# Mutating a helical minibinder against 6-pyruvoyltetrahydropterin synthase

The target was 6-pyruvoyltetrahydropterin synthase from Vulcanisaeta, or possibly one domain of it. The site combined a helical surface with neighbouring strands and loops, and the binder was a helical protein of 87 residues. Nothing was tested at the bench, so all structures and changes in binding described here were computed.

Target sequence: MKFMFSGAHRVRFSDIYGNVHGHNYDVTIRLCVRGRRMLVTDIDKIRREVQGIVNTFDGKYIKSSMESAQGLMPGELVEIPCIPEGATGECVAWYFIDSVMGILSRLGINDVVEVQVIVCDSPMNCFEARSS

Starting binder: SIEKEYEEVKEAGKKAKDIESAKKVLKLIKKLIKKLKKKFPGLFAQHFKVMDAVVEMLEEAIKEGDVEKGREYIDILVRLQLLLVNQ

Backbone model:
Amino acid sequence: MKFMFSGAHRVRFSDIYGNVHGHNYDVTIRLCVRGRRMLVTDIDKIRREVQGIVNTFDGKYIKSSMESAQGLMPGELVEIPCIPEGATGECVAWYFIDSVMGILSRLGINDVVEVQVIVCDSPMNCFEARSS
Amino acid sequence: SIEKEYEEVKEAGKKAKDIESAKKVLKLIKKLIKKLKKKFPGLFAQHFKVMDAVVEMLEEAIKEGDVEKGREYIDILVRLQLLLVNQ
Repeated sequence: MKFMFSGAHRVRFSDIYGNVHGHNYDVTIRLCVRGRRMLVTDIDKIRREVQGIVNTFDGKYIKSSMESAQGLMPGELVEIPCIPEGATGECVAWYFIDSVMGILSRLGINDVVEVQVIVCDSPMNCFEARSS
Repeated sequence: SIEKEYEEVKEAGKKAKDIESAKKVLKLIKKLIKKLKKKFPGLFAQHFKVMDAVVEMLEEAIKEGDVEKGREYIDILVRLQLLLVNQ
């Protein structure tokens, strides 16, 4: 499954002066299944749930939970668990791992043995997370 | 209930003004983290990892007597727990 959203963030590392900037995020989610293929209706449910999450990111500043909110507009934020320096692509990838695993559990879908998420903030810069 | 316990953490966090009150909030936060881990077995691994890291930072701030840092970490933990309670 592939999704896209536009978001802004700031990542402040000691060797890089980071300003707020925007990306077109590309999110690829791969579900590795045991034995039989998943039902089309289960795939559609998962896709709708993930699209709902993606929509909450679109047009937002992606804030790390540990990042200061000073100078940020509260109504235009989405917050993810991440480091003090800011919302990295790695944290975004793990956020979708957590989100998809939660969706699978809530829907009672047991056929999935691994979830892989690839988040690219540009064609040249991608981050991968795996549930296992 | 987890919702009631979260409200206790939230209210205690608002009142924390010194190291002794921060220690009390830390105990409530840890207790709620344990309950959340039991409610979501094997789920939200990254979320719990971040919460556990902030707990360690709060413990260090308490040990150093740094009330301002302690307040900051308490506020972060209250928000992180809310995000899971709303799951």

In the starting model, binder Leu43 lay in a loop against target Met101 and Ser105, with its neighbour Phe44 against target Asp98. Ala45, Gln46 and His47, at the start of the binder's third helix, hydrogen-bonded to Asp98 through their backbone. Gln46 also touched target Trp94, while binder His47 and Val50 met target Pro81.

Farther along, binder Val54, Met57 and Ile76 gathered around target Met66. From the fourth helix, Arg79 formed a salt bridge with target Glu79, and Leu80 rested on target Ser65 and Pro81. Each round mutated the incumbent, the best design up to that point, and was compared with it.

## Round 1: L43A+L80M

With L43A+L80M, predicted affinity fell sharply. Alanine removed most of the side chain that had covered target Met101 and Ser105, while methionine put a more flexible chain where binder Leu80 had met target Ser65 and Pro81. The variant could not be placed reliably on the target, leaving no new contacts to read and no way to apportion the loss.

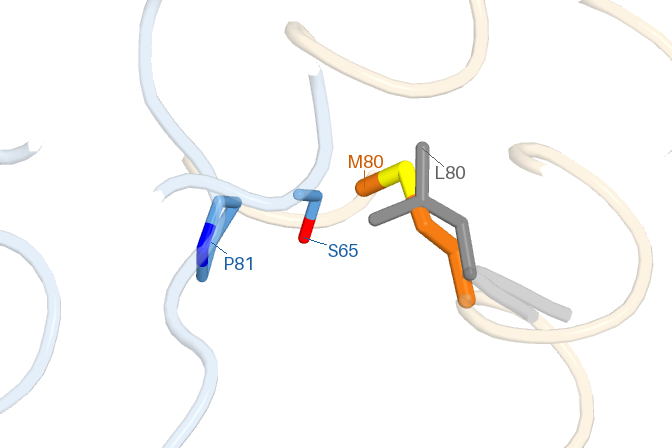
L80M beside target Ser65 and Pro81, with the old side chain gray, the new one orange and target residues blue. These views use one predicted model apiece and draw its polar contacts as dashes; the discussion ignores those that don't recur across predictions.

## Round 2: M57F+R79K

M57F+R79K came out far behind in the prediction. Binder Met57 had leaned on target Met66, and a rigid ring might have fitted there less easily. Lysine kept the charge of binder Arg79 but had less reach and fewer hydrogen-bond donors for target Glu79. With no dependable model of the complex, both explanations remained guesses.

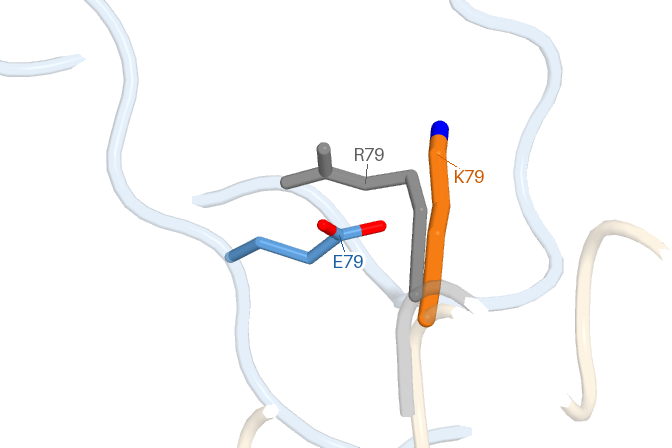
R79K shown with target Glu79.

## Round 3: A45R+Q46M

A45R+Q46M was predicted to bind much worse, and its position on the target was uncertain. Both original residues had bonded to target Asp98 through the backbone, which in principle survives a side-chain swap. However, arginine added bulk and charge, and methionine replaced the polar amide of Gln46 beside target Trp94. This round could not separate their effects.

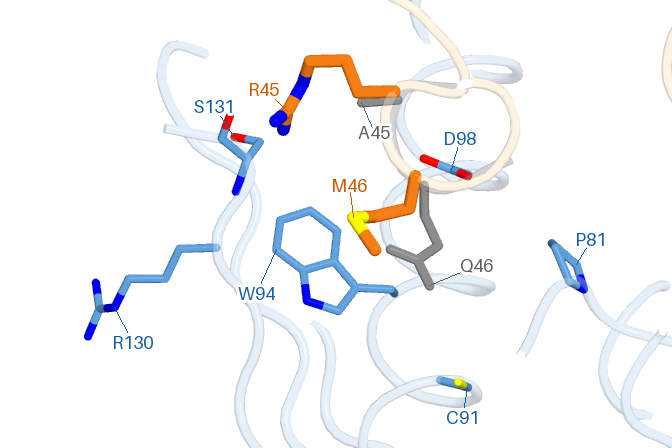
A45R+Q46M laid onto the incumbent's pose, near target Pro81, Trp94, Asp98 and Ser131.

## Round 4: M57I+L83I

M57I+L83I left predicted affinity about the same, and the incumbent stayed. The shorter Ile57 only grazed target Met66, and binder Ile76 lost its contact with that residue. Binder Leu83 had just brushed target Glu79, whereas Ile83 had no consistent partner. Some loosening around Met66 therefore seemed tolerable.

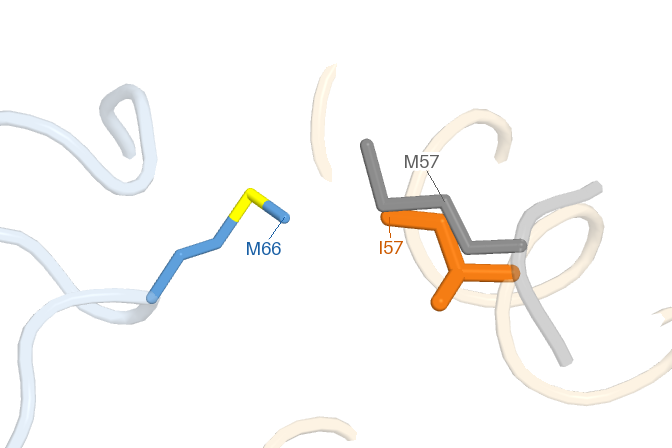
M57I shown with target Met66.

## Round 5: K14E+H47W

The pair K14E+H47W was predicted to destabilize the complex severely, and no trustworthy binding arrangement emerged. Binder Lys14, in the first helix, had made no lasting target contact. His47 had touched target Pro81 while its backbone bonded to Asp98, so crowding by the larger indole was the likelier cause, although an indirect effect of the charge reversal could not be excluded.

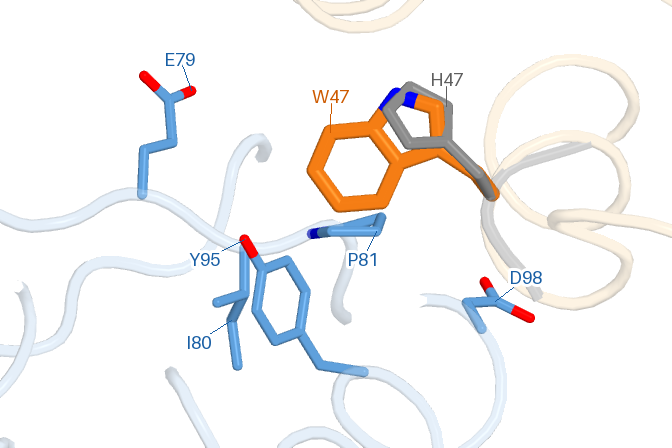
H47W laid onto the incumbent's pose, among target Glu79, Ile80, Pro81, Tyr95 and Asp98.

## Round 6: L43T+F44N

Predicted affinity decreased steeply with L43T+F44N. These binder loop residues had laid nonpolar side chains against target Met101, Ser105 and Asp98. Their smaller, polar replacements probably buried less surface, but the modelled complex was too uncertain to show it.

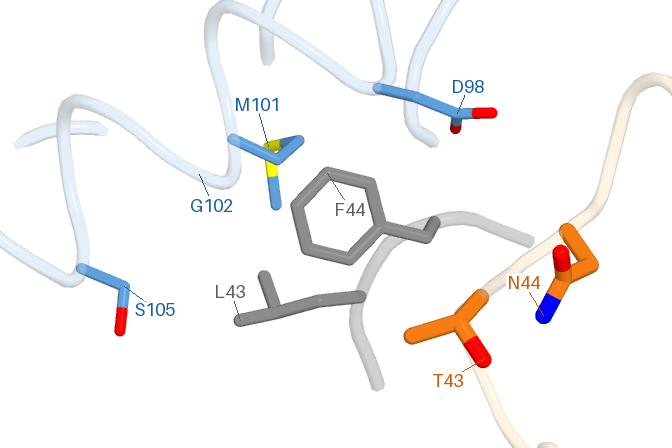
L43T+F44N beside target Asp98, Met101, Gly102 and Ser105.

## Round 7: L43F+L80F

L43F+L80F also finished far behind in the prediction, without a credible docking position. Both side chains stayed hydrophobic, but flat rings replaced the branched leucines facing target Met101 and Ser105 in one patch, and Ser65 and Pro81 in the other. Shape apparently mattered in at least one of those places.

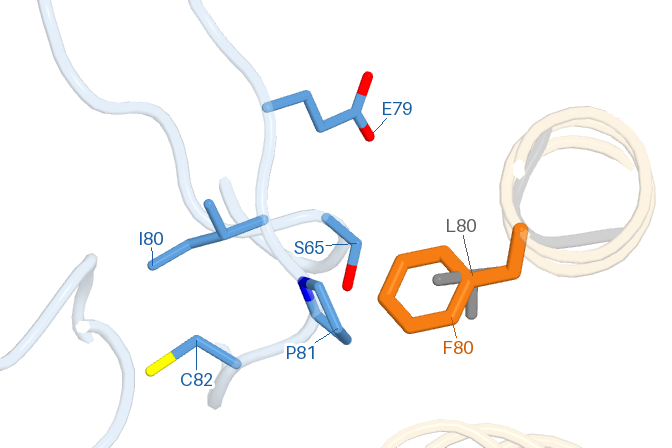
L80F laid onto the incumbent's pose, near target Ser65, Glu79, Ile80, Pro81 and Cys82.

## Round 8: H47W+Q87N

H47W+Q87N was predicted to bind far worse and again could not be placed with confidence. Gln87, the binder's terminal residue, had no regular contact with the target. Tryptophan at binder position 47 had now fared badly with two different partners away from the interface, which strengthened the inference that it was too bulky beside target Pro81 and Asp98.

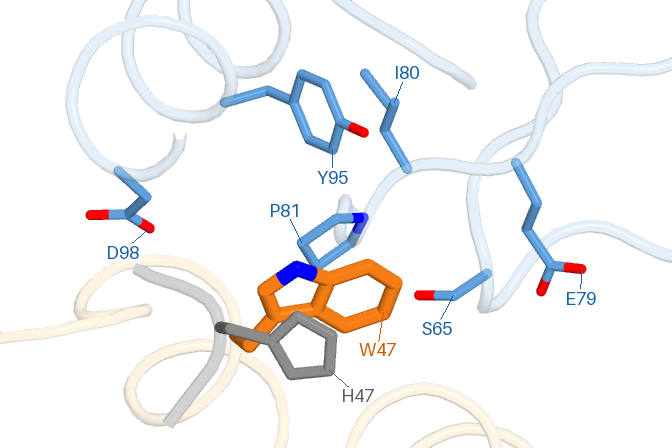
H47W shown with target Ser65, Glu79, Ile80, Pro81, Tyr95 and Asp98.

## Round 9: L43V

With L43V alone, predicted affinity fell, though less drastically. Valine still touched target Met101 but no longer reached Ser105. Binder Phe44 gained a contact with target Gly102, which evidently did not compensate. This isolated change suggested that leucine's extra length was useful for spanning the helical surface.

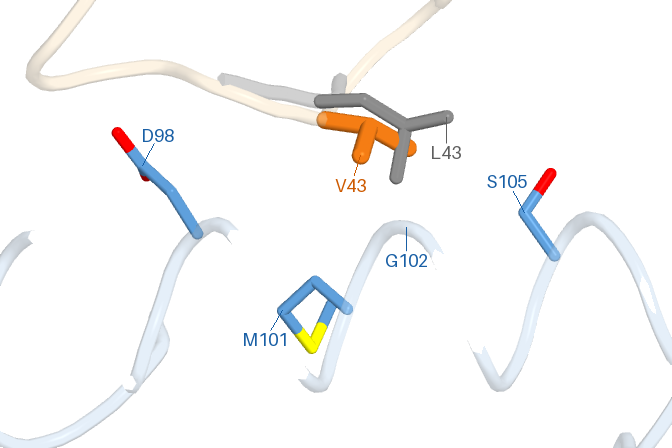
L43V beside target Asp98, Met101, Gly102 and Ser105.

## Round 10: L43A+L80A

L43A+L80A was predicted to destabilize the complex greatly. Trimming both leucines to methyl groups presumably stripped packing from target Met101 and Ser105 as well as from Ser65 and Pro81, though no reliable structure was available to confirm this. The starting design remained the incumbent.

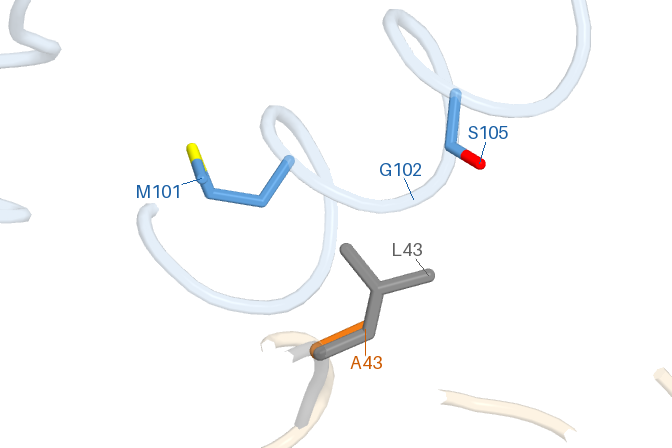
L43A laid onto the incumbent's pose, facing target Met101, Gly102 and Ser105.

## Round 11: E8I+A45R

E8I+A45R came out ahead in the prediction and became the incumbent. Arg45 kept alanine's backbone bond to target Asp98, while adding contact with Trp94 and a hydrogen bond to the backbone of target Ser131. Arginine's long stem and polar tip suited such a mixed surface.

Binder position 8 had no persistent target contact before or after. The contacts thus pointed to A45R, although a contribution from Ile8 through the binder's fold remained possible. In hindsight, Q46M became the stronger suspect in round 3.

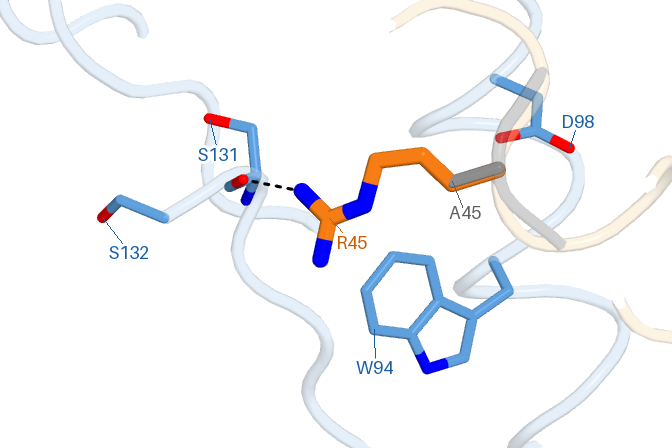
A45R shown with target Trp94, Asp98, Ser131 and Ser132.

## Round 12: V54L+I76R

Adding V54L+I76R caused a large fall in predicted affinity. Both binder positions still touched target Met66, and Arg76 hydrogen-bonded to the backbone of target Ser65 and Glu67. Binder Val50 also reached Met66, and Gln46 bonded to the backbone of target Pro81.

Against these gains, Arg76 brought its positive charge close to target Lys63. Repulsion and the cost of partly burying that charge may have outweighed the new bonds, though the larger Leu54 could also have contributed.

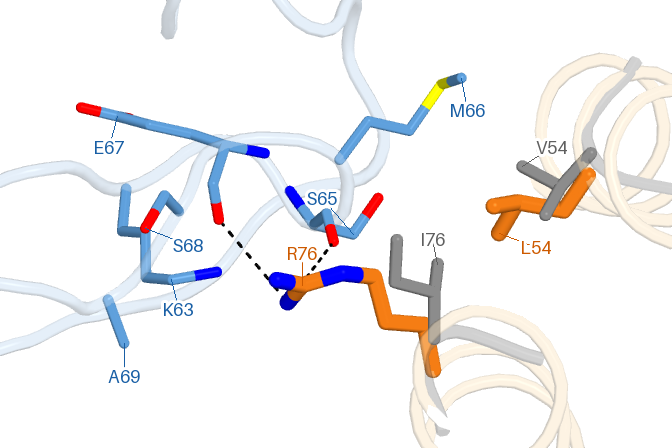
V54L+I76R near target Lys63, Ser65, Met66 and Glu67.

## Round 13: H47T

H47T increased predicted affinity and was carried forward with E8I+A45R. Like histidine, threonine touched target Pro81 and bonded to Asp98 through its backbone, but it added a side-chain hydrogen bond to Asp98. A hydroxyl held close to the main chain was well placed for that carboxylate, and the small size fitted the earlier hints of limited room.

Elsewhere, binder Phe44 met target Gly102, binder Gln46 bonded to the backbone of target Pro81, and binder Arg79 settled against target Glu79. The whole interface may have seated more closely.

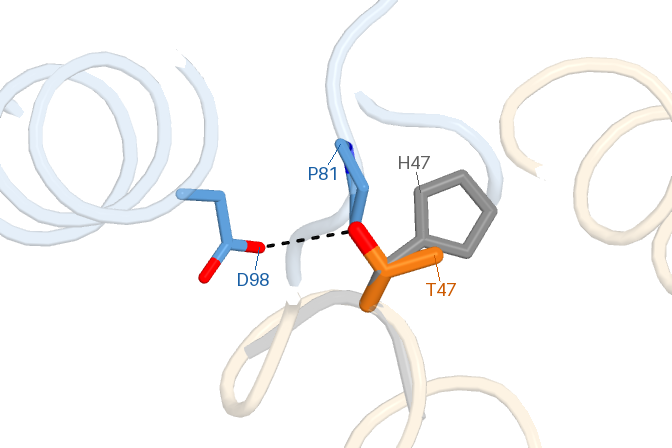
H47T beside target Pro81 and Asp98.

## Round 14: L43Q+L83F

The variant L43Q+L83F was predicted to bind much worse, with no convincing placement on the target. Glutamine put a polar amide where binder Leu43 had covered target Met101 and Ser105. Phenylalanine enlarged binder Leu83, which by now rested on target Pro81. Earlier results made position 43 a suspect, but did not clear the ring at 83.

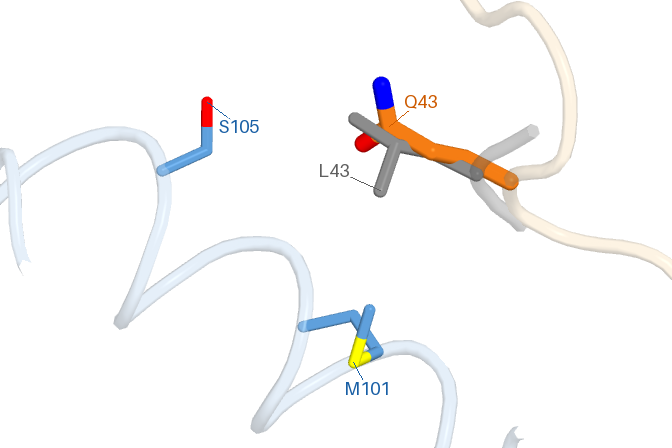
L43Q shown with target Met101 and Ser105.

## Round 15: E68A

E68A made no appreciable difference to predicted affinity and was not kept. Neither glutamate nor alanine at this position in the binder's fourth helix engaged the target consistently, so the lost charge probably had little part in binding.

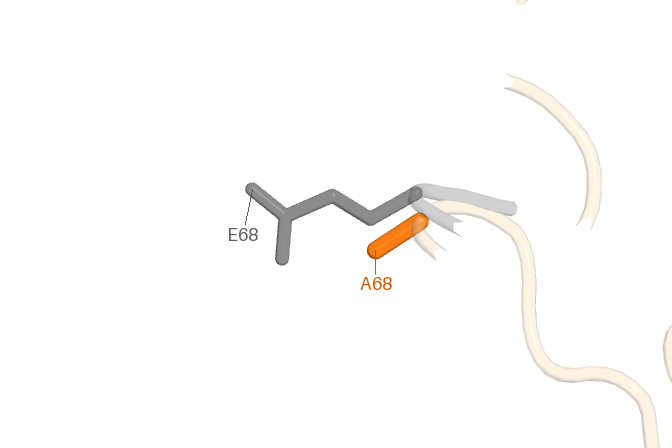
E68A, with no target residue close enough to be drawn.

## Round 16: Q46W+L83Q

Q46W+L83Q was predicted to stabilize the complex and replaced the incumbent. Trp46 retained glutamine's contact with target Trp94, its backbone bond to Asp98 and a hydrogen bond to the backbone of Pro81, and it also reached target Cys91. The indole offered a broad nonpolar face together with an NH donor. Methionine lacked that donor, which might explain its different showing in round 3.

Gln83 traded leucine's contact with target Pro81 for a hydrogen bond to the backbone of target Glu79, while binder Arg45 lost touch with Trp94. Neither mutation was tried alone, so the gain belonged to the pair.

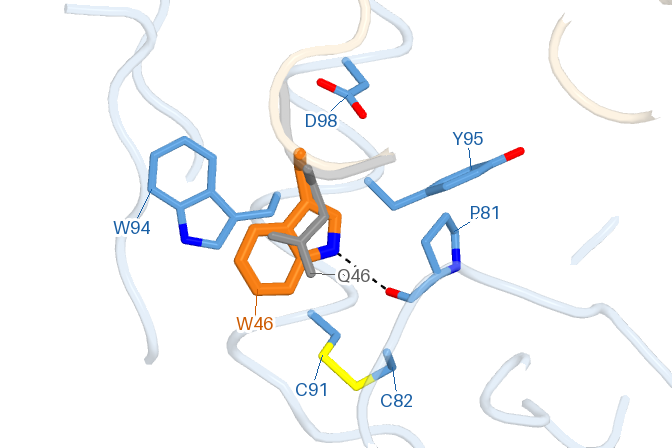
Q46W among target Pro81, Cys82, Cys91, Trp94, Tyr95 and Asp98.

## The resulting design

The best design carried E8I+A45R+Q46W+H47T+L83Q. It was predicted to bind far better than the starting binder, with a confidently modelled interface.

Final binder: SIEKEYEIVKEAGKKAKDIESAKKVLKLIKKLIKKLKKKFPGLFRWTFKVMDAVVEMLEEAIKEGDVEKGREYIDILVRLQLQLVNQ

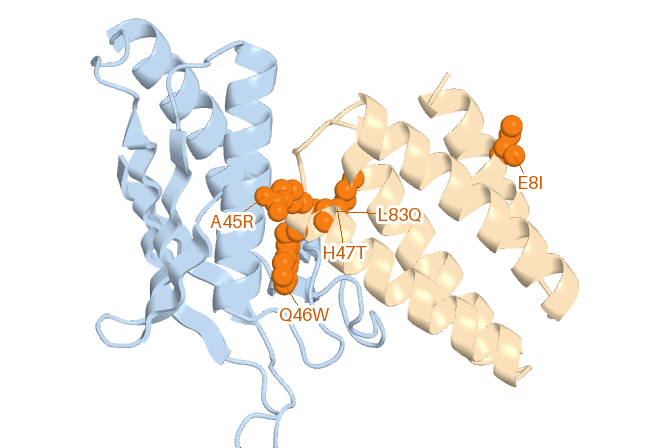
The final complex, with the target pale blue, the binder pale orange and side chains that differ from the start as orange spheres.

## What this target wanted from a binder

The predictions favored an interface centred on target Asp98, held by the backbone of binder residues 45 to 47. Threonine at 47 added a well-placed hydroxyl, whereas both designs with tryptophan there did poorly. Tryptophan belonged instead at 46, facing target Cys91, Trp94 and the Pro81 backbone. Arginine at 45 and glutamine at 83 also arrived in favored pairs, though arginine's extra contacts did not persist in the final model.

Around that centre, the models preferred leucine at binder position 43, spanning target Met101 and Ser105. Every design that replaced it lost ground. Binder Phe44 beside target Asp98, Leu80 against target Ser65 and Pro81, and Arg79 paired with target Glu79 also looked worth keeping, although they were only changed in pairs.

Nonpolar side chains at binder positions 54, 57 and 76 covered target Met66, with some slack at 57. The predictions argued for caution with extra bulk there and with added positive charge near target Lys63, even when it came with new hydrogen bonds.